The target was YafO, an mRNA interferase from Pseudomonadaceae. The site on it consisted of a helical stretch bearing aromatic, aliphatic and polar side chains, together with neighbouring loops and an acidic C-terminal tail.

Target sequence: MQYAKILVTPEFMELPTWYELFVDFYNFKVCGDHPAYWGRDATLYQKPLGKVQLTDSPAVLQRWEKISDPFYRKVKISEGEHDLWLLYAYDALTNCYLMLNVFGPNAHEHPKFQAYVRELQDKIVQPWIKGRYGAAFEPPEDYEP

The starting design was a minibinder of 85 residues: MKRGEVSVRLRPPKDYRSARITLFDRKGKRELKSVRVEKVKAGYQTVDIPFEYEKKEPFYVARIEYTDKNGKKTEGPPRLARIKE

Modelled complex:
Amino acid sequence: MQYAKILVTPEFMELPTWYELFVDFYNFKVCGDHPAYWGRDATLYQKPLGKVQLTDSPAVLQRWEKISDPFYRKVKISEGEHDLWLLYAYDALTNCYLMLNVFGPNAHEHPKFQAYVRELQDKIVQPWIKGRYGAAFEPPEDYEP
Amino acid sequence: MKRGEVSVRLRPPKDYRSARITLFDRKGKRELKSVRVEKVKAGYQTVDIPFEYEKKEPFYVARIEYTDKNGKKTEGPPRLARIKE
Repeated sequence: MQYAKILVTPEFMELPTWYELFVDFYNFKVCGDHPAYWGRDATLYQKPLGKVQLTDSPAVLQRWEKISDPFYRKVKISEGEHDLWLLYAYDALTNCYLMLNVFGPNAHEHPKFQAYVRELQDKIVQPWIKGRYGAAFEPPEDYEP
Repeated sequence: MKRGEVSVRLRPPKDYRSARITLFDRKGKRELKSVRVEKVKAGYQTVDIPFEYEKKEPFYVARIEYTDKNGKKTEGPPRLARIKE
């Protein structure tokens, strides 16, 4: 059985909690464990991008505890300052995920989202799909948390 | 030596007679500890494994081998887990 491979970018590794996100994402995509504090996982219109709804709001997390299907765990428009997306790309030919960044706050209505996604596509995701992006890798062996 | 616990989440698809959980370093190469759990029920559950370490890894690899009622062994996907002191 061939399991999916989870890769990260150097930009993703600049996030303070990137190792925790990496572990949870691996267990989610490889093992099927949807983290309790993660919301809806969905593909974006701009393939091959996907996103996982995140939040840093205790109130939103408490609300999500009462929602058994993670597909319905979303944020409200009034909660924009806690509206974060974990962005990733998926290459079905190689069965590999590339973790890109956490985008936000105000992810749903962020005025710069479309421009940011275009830059991700042009500079990282499309080169990665074509085998020309050299900065995608499994987390380094010598990283100390 | 420091001491902590590694919490390994399982999601067996059916009941098993037992499960052997083996912890490895982050590369999945060096075996660090192995425990056996009896009478494993289907569904989500967590096994807390006491663990001593010299240097904390950012995560550990857990391999789970299930033994069914007939003695047949199967292995689930490797899982990642972090230690809590």

All structures and binding outcomes here came from computation, and none was measured in an experiment. Each mutant was made from the running best, initially the starting design, and compared with it. Substitutions were always in the binder.

The first mutant carried K27Q, in a loop, and predicted binding was essentially unchanged. The lysine had rested against the target's E141 and formed a salt bridge with it, whereas the neutral glutamine made no lasting contact. The binder's R26 also stopped packing against E141. The salt bridge apparently contributed little, as is common for charge pairs exposed to water. The starting design was kept.

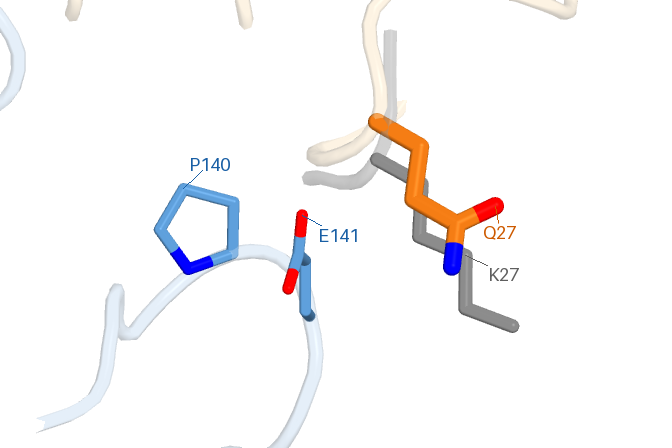
K27Q near the target's P140 and E141, with the old side chain in gray, the new one in orange and target residues in blue. In every panel, a dashed line is a polar contact in that particular model; the text counts only contacts that most of the models share.

With F59H, in another loop, the modelled interaction got stronger. Phenylalanine had lain against Y19, F22 and V23 on the target's helix, and histidine exchanged that packing for a hydrogen bond to Y19. The binder's R26 again lost its packing against the target's E141. A directed polar bond may have been worth more here than the phenyl ring's fit, and this mutant became the running best.

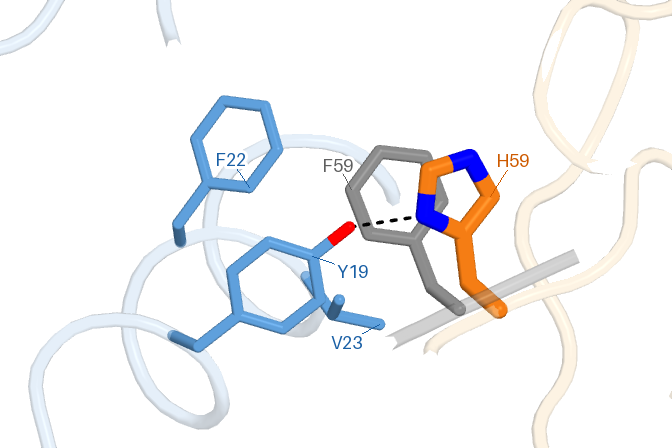
F59H beside the target's Y19, F22 and V23.

H59W changed the same position again and outperformed the histidine design in silico. The hydrogen bond disappeared, but the indole spread across the target's W18, Y19, F22 and V23. Nearby, the binder's P58 gained contact with the target's Y143, and its L80 with the target's F22. Since histidine had beaten phenylalanine, hydrophobicity alone could not explain the order. More likely, tryptophan covered enough of the helix to repay the lost bond. W59 was carried forward.

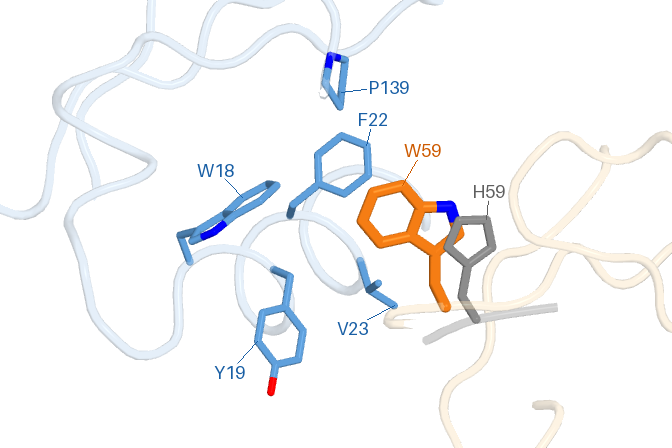
H59W with the target's W18, Y19, F22, V23 and P139.

The loop substitution R26M reduced predicted binding. Arginine had hydrogen-bonded to the backbone of the target's E141 and Y143 and leaned on E141. Methionine, whose side chain cannot donate hydrogen bonds, only lay against Y143, and the salt bridge from the binder's K27 to E141 vanished too. This part of the tail seemed to prefer a polar partner for its backbone, and R26 stayed.

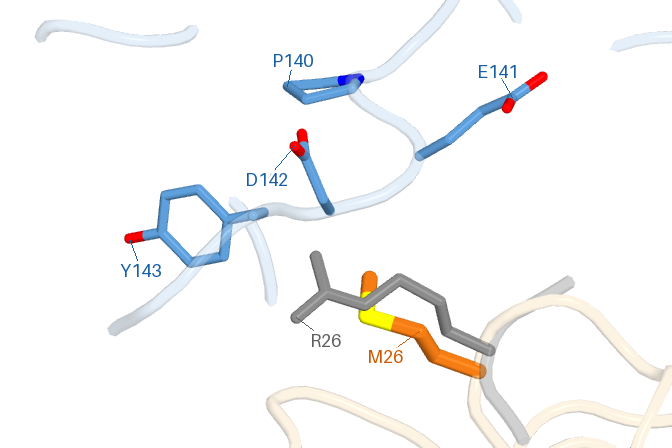
R26M alongside the target's P140, E141, D142 and Y143.

Next door, K27R left predicted affinity about where it was. Arginine only grazed the target's E141, giving up lysine's packing and salt bridge, and the binder's R26 lost its hydrogen bond to the E141 backbone. As with glutamine, contact from position 27 looked dispensable. The running best did not change.

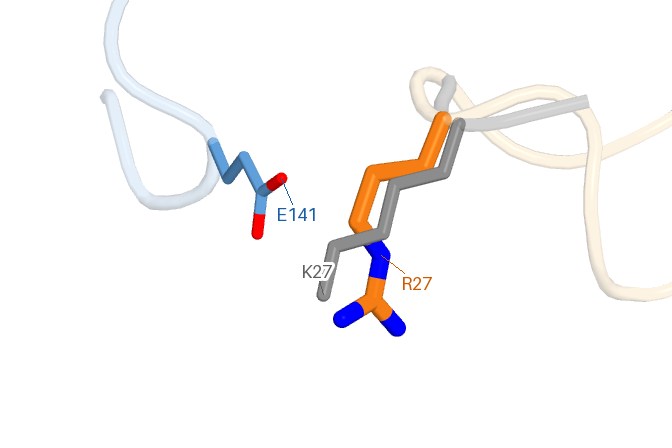
K27R next to the target's E141.

A triple mutant combined Y16F and K27R in loops with V37A in the third strand, and it scored above the running best. Positions 16 and 37 had no stable contact with the target before or after, while R27 lay against the target's E141 without the salt bridge. These contacts did not explain the gain. K27R alone had been neutral and the other two were not isolated, so no single substitution earned the credit. All three were carried forward.

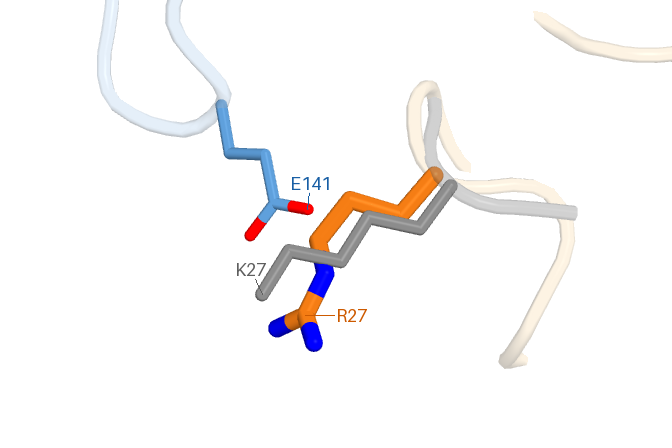
K27R, one substitution of the triple mutant, with the target's E141.

E75I, in the sixth strand, gave lower predicted affinity. Glutamate had made no persistent contact with the target, and isoleucine merely brushed the target's Y3, so the interface offered no clear cause. Removing a charge may have affected the binder itself. The mutant was set aside.

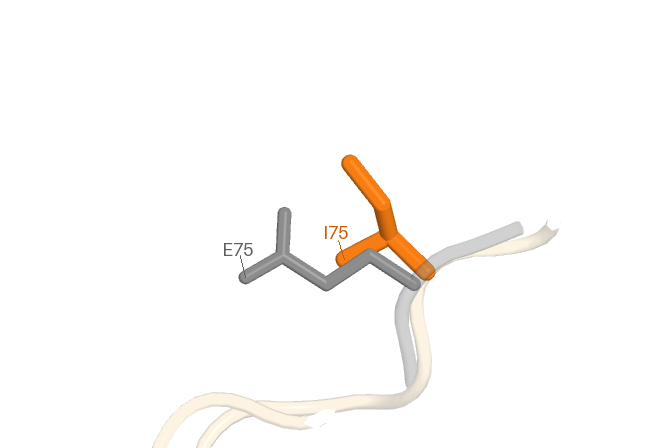
E75I, with no target residue near enough to be drawn.

R9Y in the first strand came together with the loop substitutions Y44W and K55I, and the modelled interaction got weaker. Position 9 stayed at the fringe, near the target's D33. The binder's Y44 had hydrogen-bonded to the backbone of the target's G32, whereas tryptophan simply rested against G32 and D33. Isoleucine at 55 lost the salt bridge to the target's E144, and the binder's W59 lost a contact it had by then made with the target's P139. Giving up polar interactions plausibly hurt, though the cost could not be divided among the substitutions. None was kept.

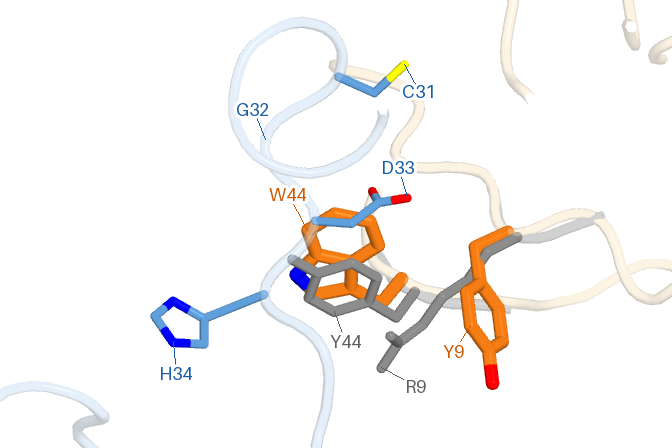
Y44W and R9Y near the target's C31, G32, D33 and H34.

R82K, in the loop near the binder's C-terminus, underperformed in silico. Arginine had stretched along the target's Y19, E20 and V23 and formed a salt bridge with E20. Lysine retained only the contact with V23. Positive charge was evidently not enough, probably because arginine's broad, flat guanidinium group could both pack against the helix and reach the carboxylate. R82 remained.

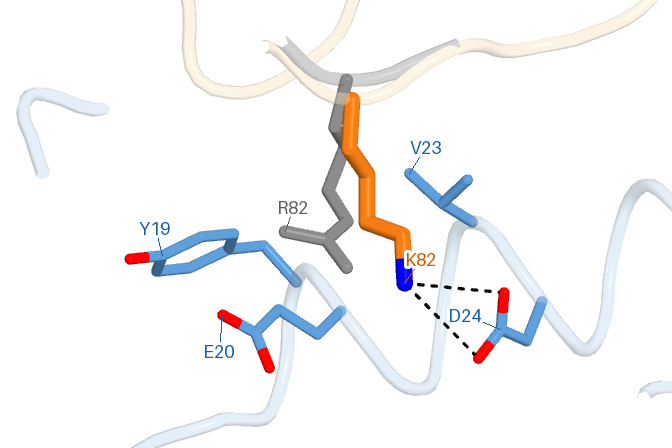
R82K beside the target's Y19, E20, V23 and D24.

When the loop substitutions R27L, Y44R and R82K were combined, predicted binding was sharply reduced. Leucine still lay against the target's E141, but arginine at 44 lost tyrosine's hydrogen bond to the target's G32 and found no stable partner. K82 again held only the target's V23. A new hydrogen bond from the binder's R11 to the G32 backbone did not make up the difference. R82K, already costly alone, probably explained part of the drop, and the running best stood.

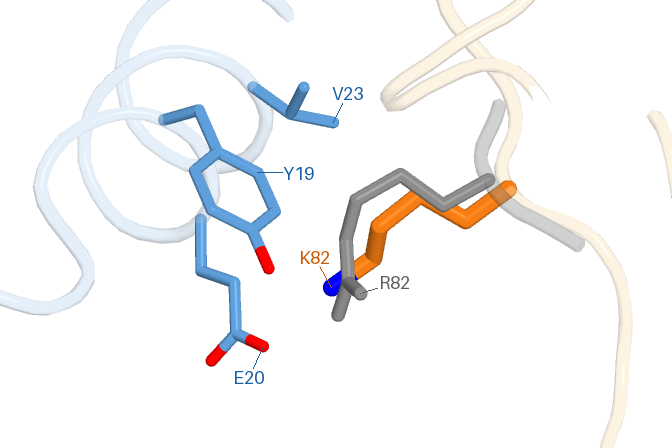
R82K, from the combined mutant, with the target's Y19, E20 and V23.

The next mutant joined P58Y in a loop with R79E and L80D in the seventh strand, and scored far below the running best. It could not be placed reliably on the target, so only the old contacts were informative. Proline had touched the target's Y19, Y143 and P145. Arginine had met the target's C31 and paired with D33, while leucine had nestled against the target's F22, V23 and Y26 and made a backbone hydrogen bond to N27. One new carboxylate facing D33 and another on a nonpolar patch would both be expected to hurt, though neither was tested alone. The mutant was dropped.

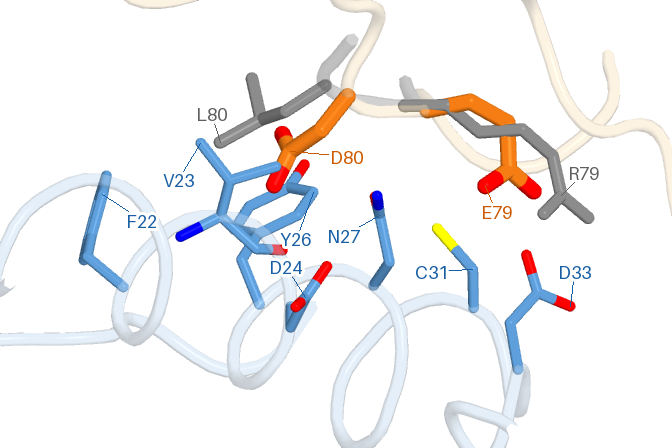
L80D and R79E laid onto the earlier design's pose, near the target's F22, V23, Y26, N27, C31 and D33.

Y44H made no appreciable difference to predicted binding. This loop position lost its hydrogen bond to the backbone of the target's G32, and histidine only skimmed D33. Meanwhile, the binder's R11 gained a hydrogen bond to that same backbone and a salt bridge with D33, which may have compensated. The running best kept Y44.

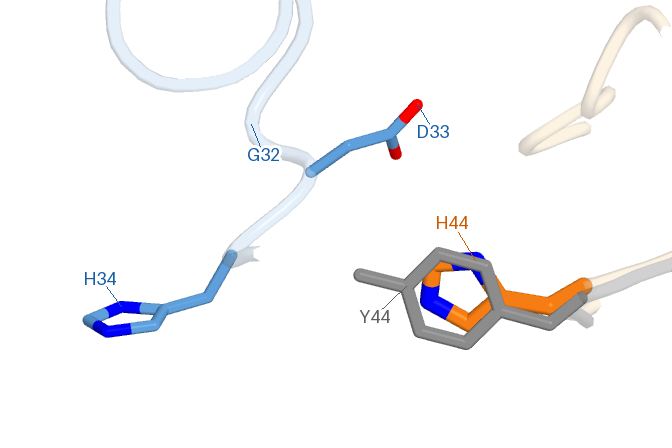
Y44H by the target's G32, D33 and H34.

R27K restored the original loop residue and scored about level with the running best. Lysine lay against the target's E141 as arginine had, and it recovered the salt bridge without evident benefit. This suggested that the earlier triple mutant owed its gain to Y16F, V37A or both. R27 stayed in place.

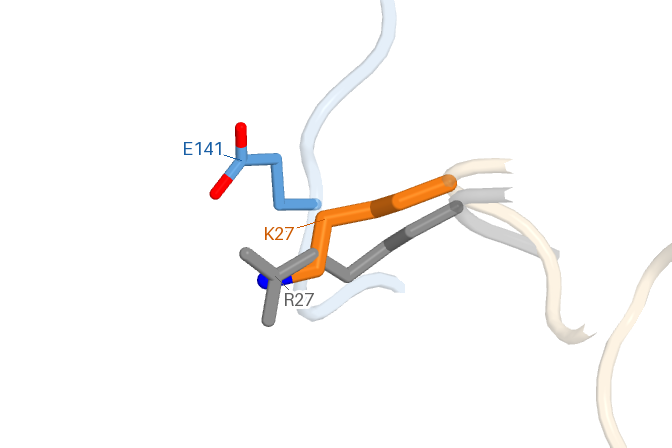
R27K next to the target's E141.

With W59S and R82M in loops and A81W in the seventh strand, predicted affinity was far lower. No dependable bound arrangement emerged. Serine was much too small to replace tryptophan across the target's W18, Y19, F22, V23 and P139, and methionine could not reproduce arginine's salt bridge with the target's E20. Alanine at 81 had only just reached the target's V23, so a bulky ring there may also have been hard to accommodate. Any of these could have contributed, and none was adopted.

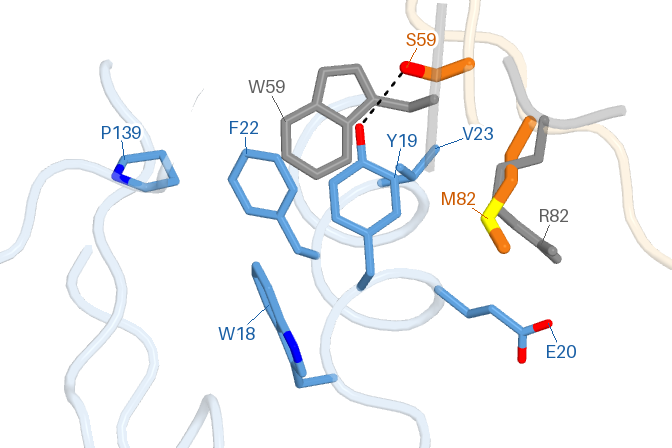
W59S and R82M with the target's W18, Y19, E20, F22, V23 and P139.

The modelled interaction got weaker with the loop substitution P58G. Proline had fitted against both the target's helix, at Y19, and its tail, at Y143 and P145, whereas glycine made only glancing contact with them. The binder's K56 picked up contact with P145, but its R26 lost the hydrogen bond to the Y143 backbone. Proline probably supplied both a nonpolar surface and stiffness beside the binder's W59, and it was retained.

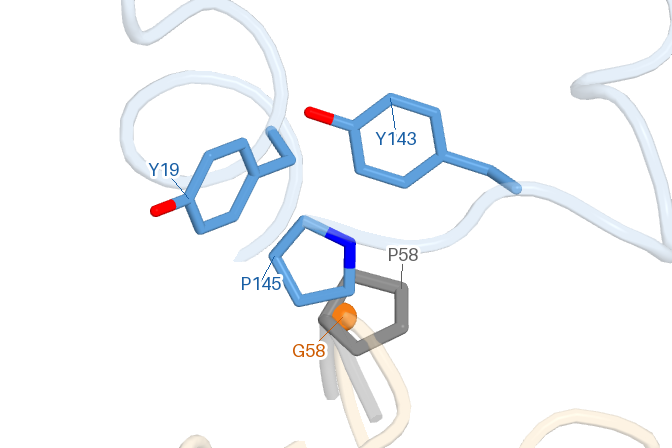
P58G among the target's Y19, Y143 and P145.

W59F returned that loop position to its starting residue and underperformed by a wide margin in silico. The smaller ring kept contact with the target's F22 and V23 but lost W18, Y19 and P139, and the binder's L80 no longer met F22. This single substitution supported the inference that the indole's breadth mattered and that being aromatic was not sufficient. W59 stayed.

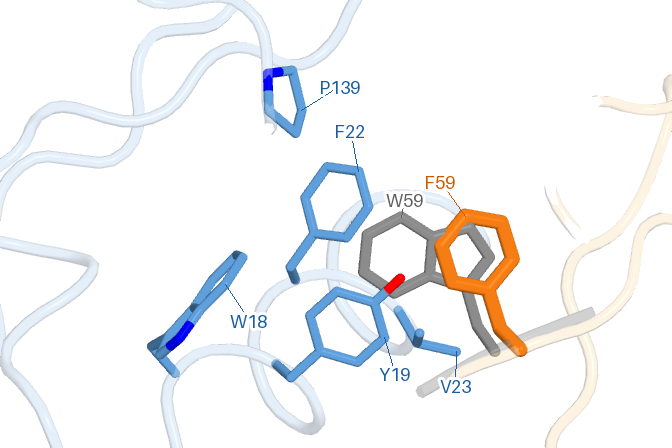
W59F against the target's W18, Y19, F22, V23 and P139.

For a mutant with R9Y in the first strand, P77S in a loop and L80S in the seventh strand, predicted binding was greatly reduced. Its position on the target was too uncertain to reveal new contacts. Arginine had only skirted the target's D33 and H34, but proline had sat against the target's Y3 and C31, and leucine against F22, V23 and Y26. The small, polar serines likely removed much of that packing, although the individual effects remained unresolved. The running best was unchanged.

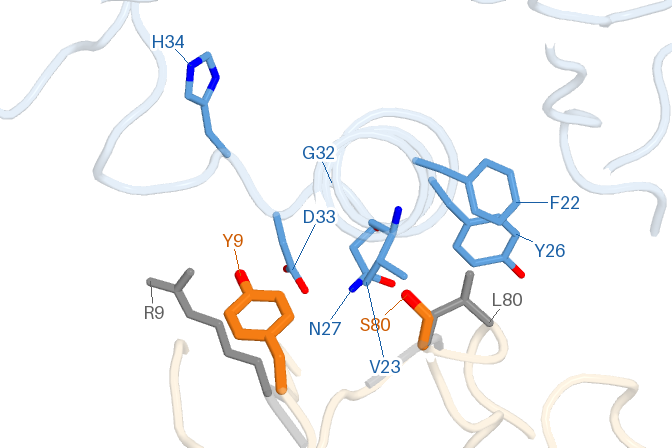
L80S and R9Y laid onto the earlier design's pose, near the target's F22, V23, Y26, N27, D33 and H34.

The loop substitutions R27N, P58N and W59Y together scored far below the running best. N27 of the binder scarcely reached the target's E141. Asparagine at 58 kept proline's partners and added hydrogen bonds to the target's Y19 and the Y143 backbone, while the binder's R26 traded its own bond to that backbone for a salt bridge with the target's D142. Tyrosine at 59 covered the target's Y19, F22 and V23 but missed W18 and P139. The new polar contacts apparently could not offset losing proline and tryptophan, consistent with the single substitutions at those positions. This mutant was not kept.

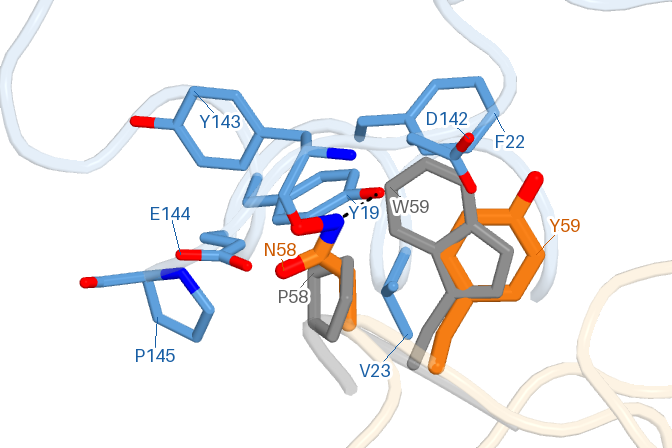
W59Y and P58N with the target's Y19, F22, V23 and tail residues D142 to P145.

The best design overall was the one produced by the Y16F, K27R and V37A mutant, which also carried F59W relative to the start. Its predicted affinity was far higher than that of the starting design, and its interface was modelled with confidence.

Final sequence: MKRGEVSVRLRPPKDFRSARITLFDRRGKRELKSVRAEKVKAGYQTVDIPFEYEKKEPWYVARIEYTDKNGKKTEGPPRLARIKE

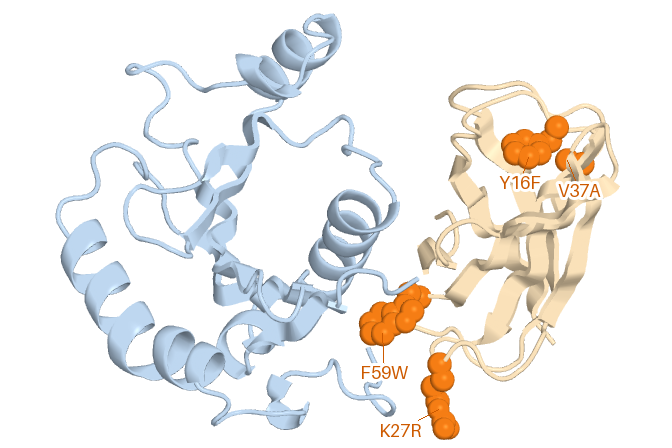
The whole final complex, with the target in pale blue, the binder in pale orange and side chains that differ from the start as orange spheres.

Against this target, the predictions favored a nonpolar centre on the helix. Tryptophan at binder position 59 covered the target's W18, Y19, F22 and V23 and reached P139, while proline at 58 spanned helix and tail. Leucine at 80 and proline at 77 extended the packing toward the target's Y26, C31 and Y3, although both were changed only in combinations. The binder's P78 and L80 added backbone hydrogen bonds to the target's Y26 and N27.

Around that centre, the predictions favored arginine at 82 for the target's E20 and arginine at 26 for the backbone of the tail. The binder's R79 and K55 paired with the target's D33 and E144, respectively, but their separate worth was not established. Position 27 accepted lysine, arginine or glutamine, and position 44 tyrosine or histidine. F16 and A37 came with a gain that the contacts did not explain. The changes to avoid, by these predictions, were shrinking W59, replacing P58 with glycine, giving up either R26 or R82, placing isoleucine at 75, and combinations that put small polar or acidic side chains into the binder's 77 to 80 segment.